The target was a DUF2383 domain-containing protein.

Target sequence: MSETACFLHDLIQISRDGTEFYEEAARTVSDKKLSRVFTDMAKAKTTLADNLLVELKPGTKPGAKSIDLVSDVVQTYAGIGRGFKAVNSAHITAMEQSETQIQGSLQKVVMDRDNSFVIRVLAKQYVHTAENLKAELRSRKRSLA

Starting minibinder sequence: MNLKDAVLIKIKEGGGNLDDEFVEDVLEFIAEFNGDDDMDATDADREELKEWLKEKYEEFRAQ

All structures and binding outcomes here were computed predictions, not measurements.

## Round 1: F29

F29->L, in binder helix 2, raised computed binding and became the parent sequence. Neither side chain made steady contact with the target, and binder N34 and E48 stopped resting against target Q125 and S116, respectively. The contacts did not explain the gain.

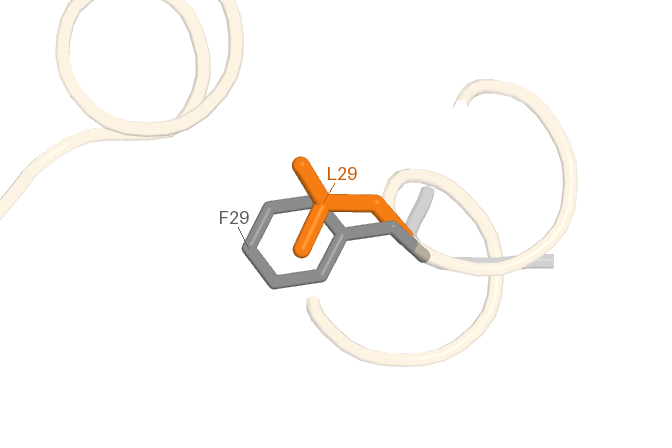
F29->L, with the old side chain gray and the new one orange; target residues, blue in close-ups, are too distant to appear here. Throughout, dashed lines are the polar contacts of just the one model drawn; the discussion ignores those that don't recur across predictions.

## Round 2: M39

The binder loop edit M39->Q underperformed in silico and was dropped. Methionine had lain against target F117, R120, V121 and K124, whereas glutamine found no stable partner, perhaps being too polar for that patch. Binder D37 and D38 also released target K124, which paired with binder D36 instead.

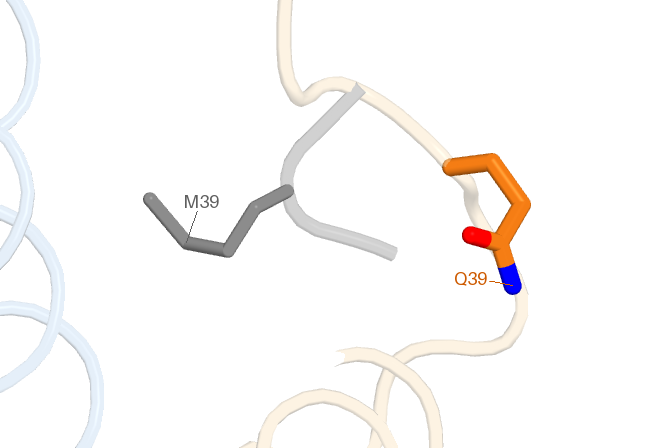
M39->Q, with the old binder laid onto the new pose and no target residue near enough to draw.

## Round 3: D37

With D37->S in the same loop, computed binding went down, so the parent sequence stayed. Aspartate had packed against target K124 and formed a salt bridge with it. Serine offered only a hydrogen bond, suggesting that negative charge near this lysine mattered.

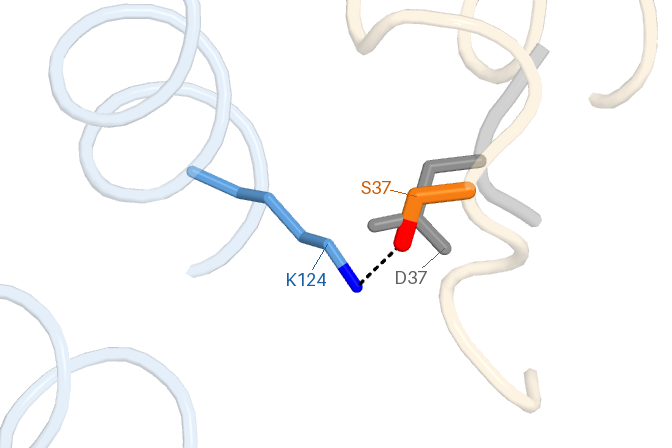
D37->S beside target K124.

## Round 4: I30

I30->T, in binder helix 2, was expected to hurt and was not kept. Both residues touched target V121, but the smaller, more polar threonine probably made a poorer partner for a hydrophobic valine.

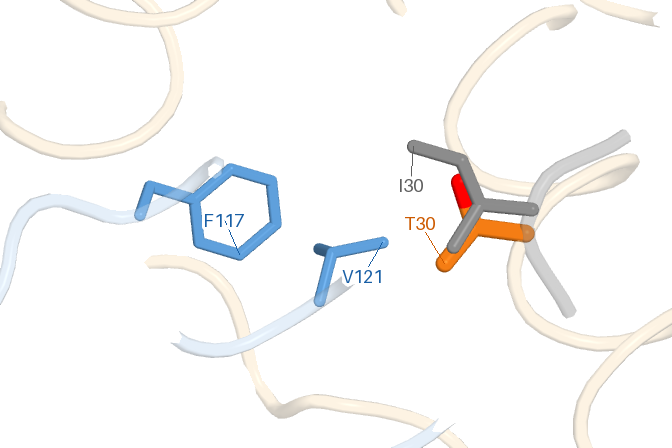
I30->T with target F117 and V121.

## Round 5: G35, M39, W52

G35->N/M39->I/W52->H, spanning the binder's loop and helix 3, was predicted to bind far worse and was discarded. No reliable complex emerged. Binder M39 had covered the patch around target F117, and binder W52 had contacted target E55 and V118. Disturbing either site, or replacing the flexible glycine, could have been responsible.

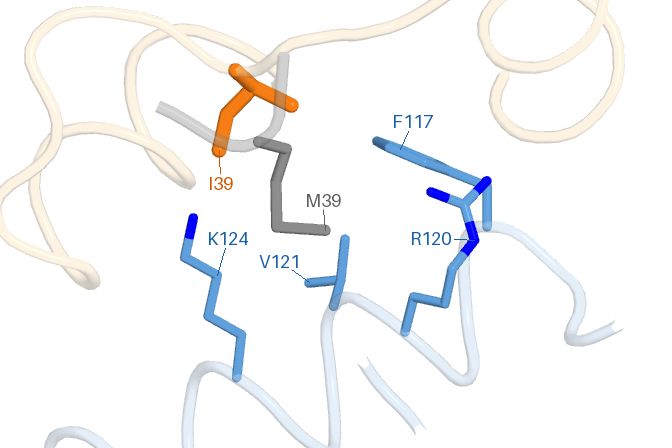
M39->I with target F117, R120, V121 and K124.

## Round 6: K4, F33, D37

K4->M/F33->L/D37->E left computed binding about level, and the parent sequence was retained. In binder helix 1, methionine traded lysine's contact with target N51 and salt bridge to E55 for hydrophobic contact with target L122. Binder L33, in helix 2, made a backbone hydrogen bond to target Q125. The loop glutamate preserved the salt bridge to target K124, although binder D38 lost its backbone bond there. Gains and losses may have cancelled.

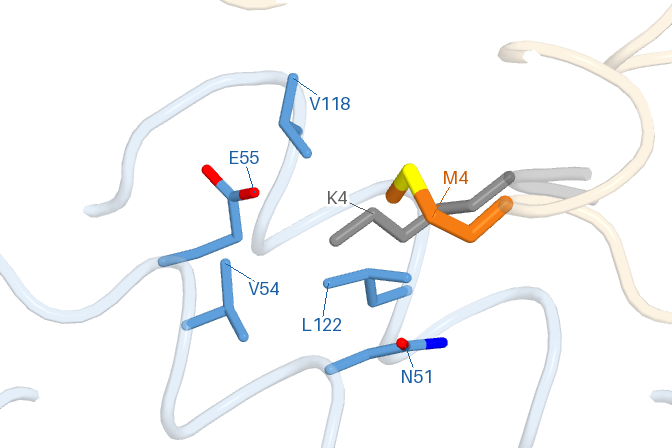
K4->M among target N51, V54, E55, V118 and L122.

## Round 7: L8, D37, M39

Computed binding fell sharply with L8->S/D37->S/M39->Y, which was rejected. In the binder loop, S37 lost target K124, and Y39 reached target F117 and V121 but not R120 or K124. New salt bridges, from binder D36 to target K124 and binder D40 to target R113, evidently did not compensate. Position 8 in helix 1 had no steady target contact, though serine there might have loosened the binder's fold.

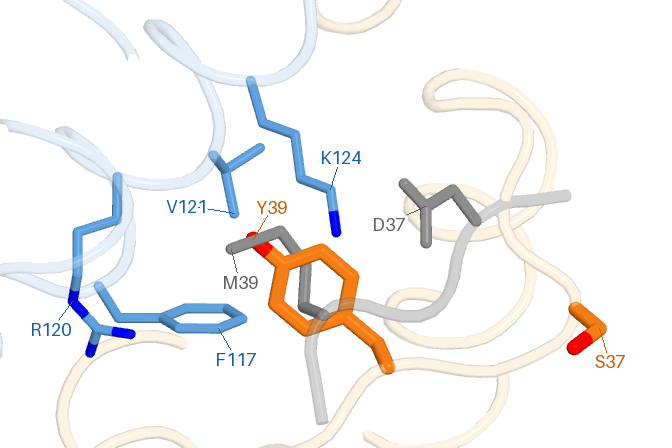
M39->Y and D37->S with target F117, R120, V121 and K124.

## Round 8: M39

The loop edit M39->L was predicted to bind worse and was set aside. Leucine kept target F117, V121 and K124 but missed R120, and binder D38 lost its backbone hydrogen bond to target K124. Since leucine is also hydrophobic, side-chain shape seemed to matter in this loop arrangement.

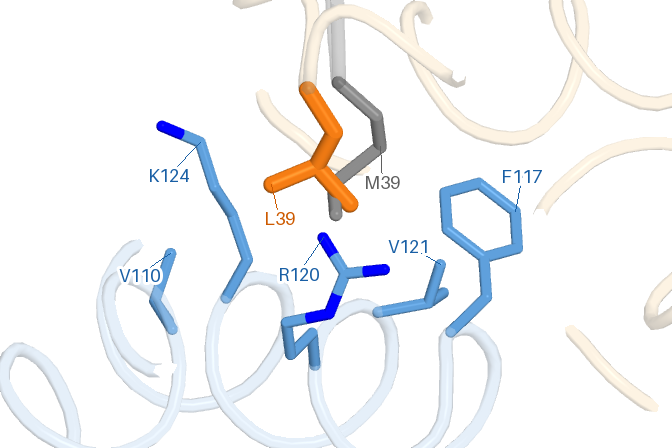
M39->L with target V110, F117, R120, V121 and K124.

## Round 9: D37, E48, L49

D37->H/E48->D/L49->I underperformed badly in silico and was dropped. The binder could not be placed with confidence. Histidine removed the loop charge that had paired with target K124, while the helix 3 edits reshaped residues lying on target F117. Aspartate may have been too short to reproduce glutamate's hydrogen bond to that residue's backbone, but the effects were inseparable.

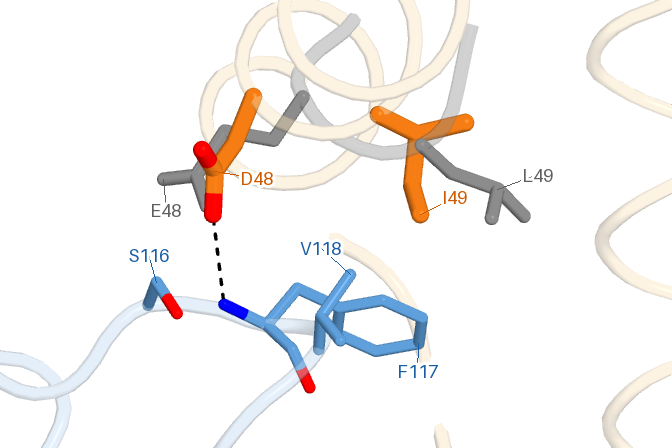
E48->D and L49->I with target S116, F117 and V118.

## Round 10: N34, M39, W52

N34->Q/M39->E/W52->R was expected to hurt greatly and was not adopted. Its binding mode was uncertain. In the parent sequence, N34 in helix 2 had engaged target K124 and Q125, while binder M39 and W52 had covered hydrophobic target surface, including F117 and V118. Putting charges over that surface was a plausible cause, though not an isolated one.

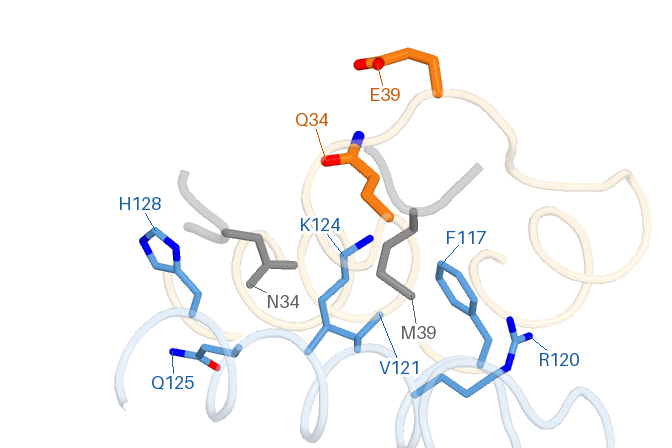
M39->E and N34->Q, laid onto the earlier design's pose, with target F117, R120, V121, K124, Q125 and H128.

## Round 11: L27, I30

After L27->F/I30->A in binder helix 2, computed binding dropped steeply, and the parent sequence stood. The prediction gave no dependable pose. Leucine had met target F117 and isoleucine target V121, so added bulk at one site and a gap at the other may have spoiled the hydrophobic fit.

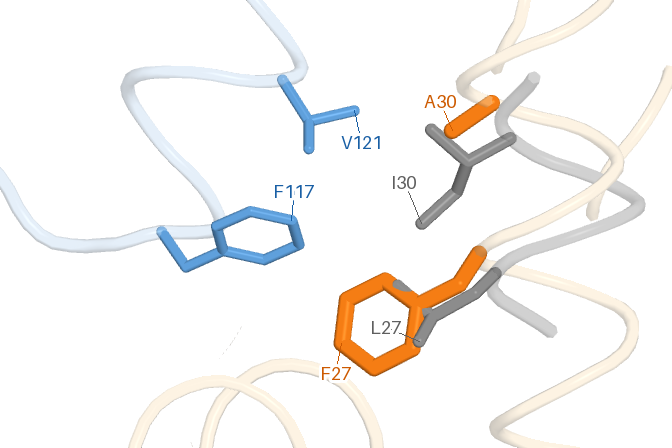
I30->A and L27->F with target F117 and V121.

## Round 12: N2, A41

N2->Q/A41->S, both in binder loops, underperformed in silico and was discarded. Glutamine gained packing and a hydrogen bond with target T47, which asparagine had only grazed. Serine stayed against target F117, but binder D38 lost its backbone bond to target K124. That loss, or a hydroxyl beside the aromatic ring, may have outweighed the gain.

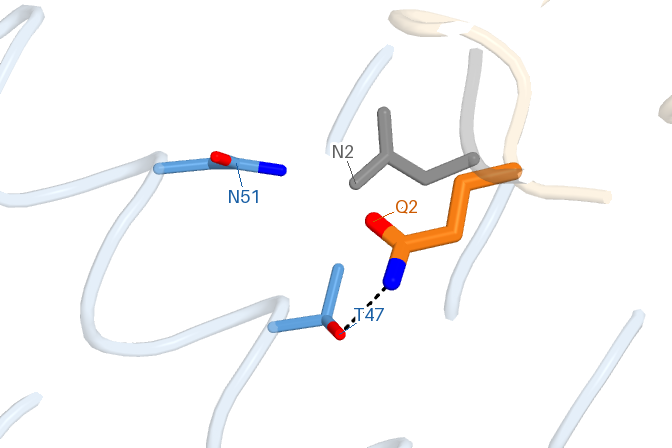
N2->Q with target T47 and N51.

## Round 13: N2, N34

N2->D/N34->Q was predicted to bind better and became the parent sequence. Near the binder's N-terminus, D2 settled against target T47. In binder helix 2, Q34 hydrogen-bonded to the backbone of target V121 instead of Q125, while lying along target K124 and Q125. Glutamine's longer reach may have helped, but neither edit was tested alone.

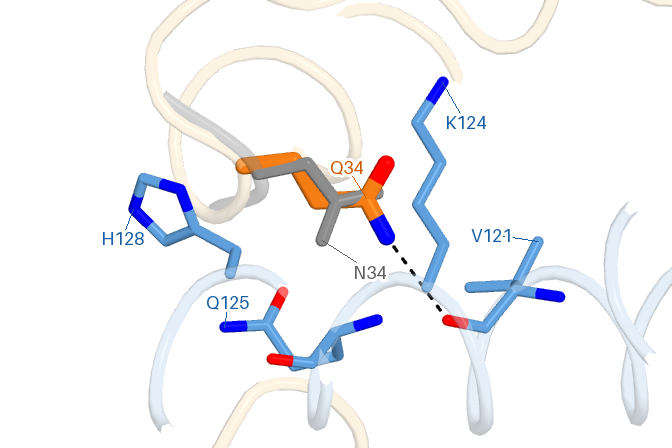
N34->Q with target V121, K124, Q125 and H128.

## Round 14: K4, D36, W52

K4->M/D36->L/W52->R sent computed binding far down and was rejected. No trustworthy pose was available to inspect. Previously, binder K4 had touched target N51, loop residue D36 had lacked a steady partner, and binder W52 had engaged target E55 and V118. Losing tryptophan was a suspect, as in rounds 5 and 10.

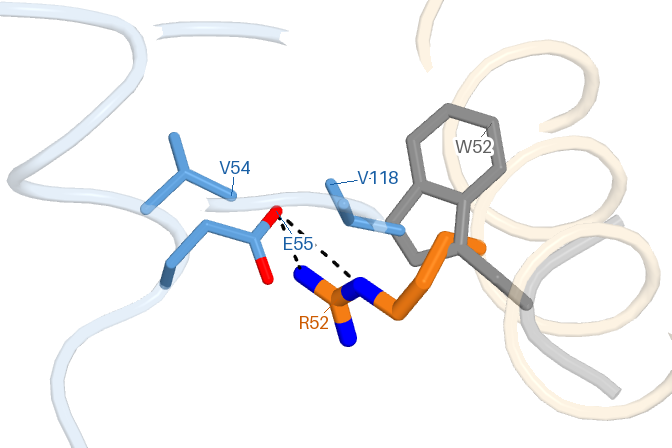
W52->R with target V54, E55 and V118.

## Round 15: D38, R61

D38->S/R61->L made little difference in silico and was not carried forward. The loop serine lacked aspartate's backbone hydrogen bond to target K124, and binder Q34 eased off target Q125, so those contacts appeared dispensable here. Binder position 61, in helix 3, had no steady target contact either way.

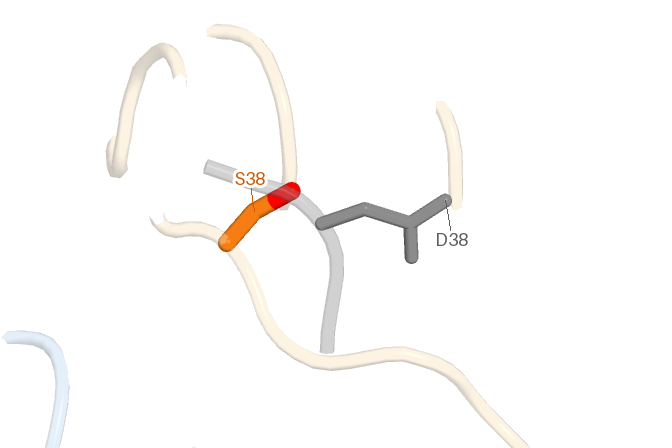
D38->S, with no target residue close enough to show.

## Round 16: D36, W52

D36->L/W52->R was predicted to bind much worse, leaving the parent sequence in place. The loop leucine found no steady partner. In helix 3, arginine formed a salt bridge with target E55 and touched V118, and binder E48 gained hydrogen bonds nearby. However, binder D2, L3 and D37 lost packing against target T47, Q125 and K124, respectively. Charge pairing may have been a poor substitute for tryptophan's broad ring, although the leucine could have contributed.

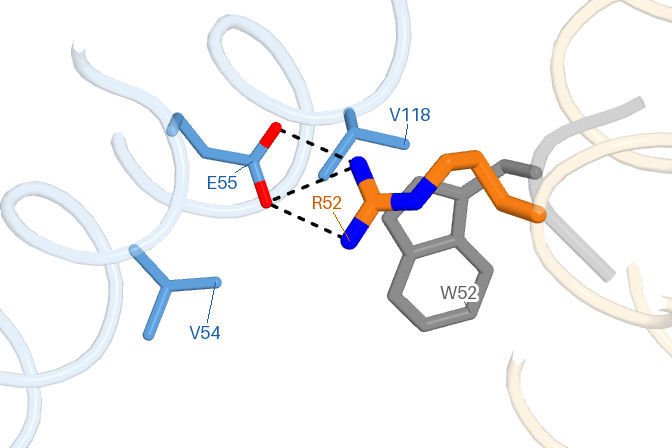
W52->R beside target V54, E55 and V118.

## Round 17: K4, M39, D40

K4->M/M39->V/D40->E outperformed the parent sequence in silico and was kept. In binder helix 1, M4 retained target N51 and added hydrophobic L122. In the binder loop, V39 kept only target F117, which binder E40 merely brushed. Binder D36 took over target K124 from binder D37 and D38, and binder Q34 gained a backbone hydrogen bond to target H128. The new packing may have offset valine's smaller footprint, but no single edit could be credited.

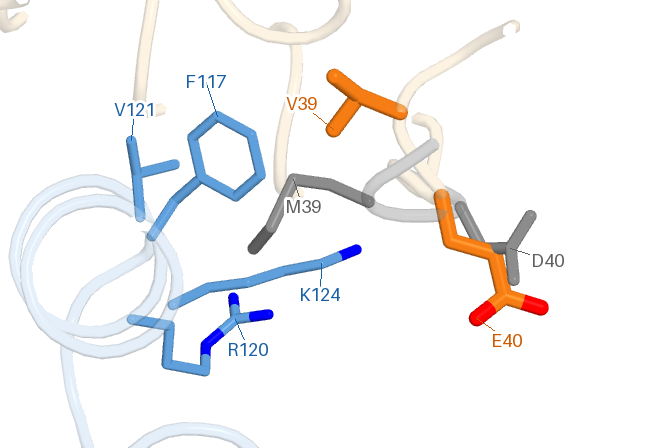
M39->V and D40->E with target F117, R120, V121 and K124.

## Final design

The best design carried N2->D/K4->M/F29->L/N34->Q/M39->V/D40->E and was predicted to bind far better than the start, with a confidently modelled interface.

Final sequence: MDLMDAVLIKIKEGGGNLDDEFVEDVLELIAEFQGDDDVEATDADREELKEWLKEKYEEFRAQ

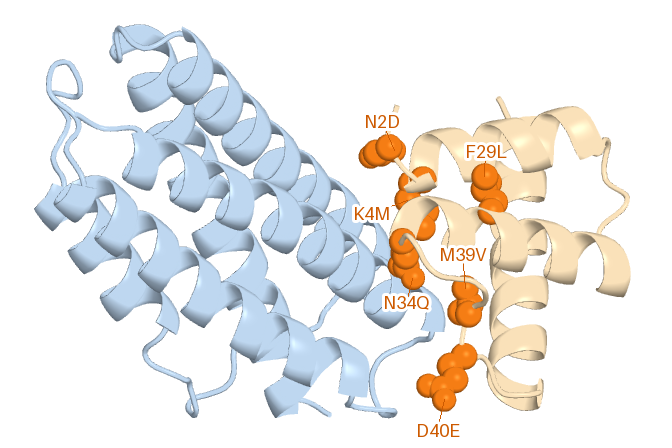
The final complex, with the target pale blue, the binder pale orange and side chains that differ from the start as orange spheres.

## What the predictions favored

The predictions favored hydrophobic cover for target F117, V118 and V121, supplied by binder L27, I30, V39, A41, L49 and W52, with binder M4 extending it to target L122. Position 39 appeared to need a nonpolar side chain matched to its surroundings: methionine beat leucine and glutamine, while valine succeeded alongside other edits.

Around that patch, the favored designs paired acids with the target's basic residues: binder D45 with target R113 and R120, and binder D36 or D37 with target K124. In the final model, binder Q34 and E48 reached the target backbone with long polar side chains, binder D2 and L3 rested on target T47 and Q125, and binder W52 and K56 engaged target E55.

The predictions argued against smaller or polar residues at binder position 30, polar ones at 39, and removing the acid paired with target K124. They also favored keeping binder W52, since every variant that replaced it fared far worse, though always with other edits present.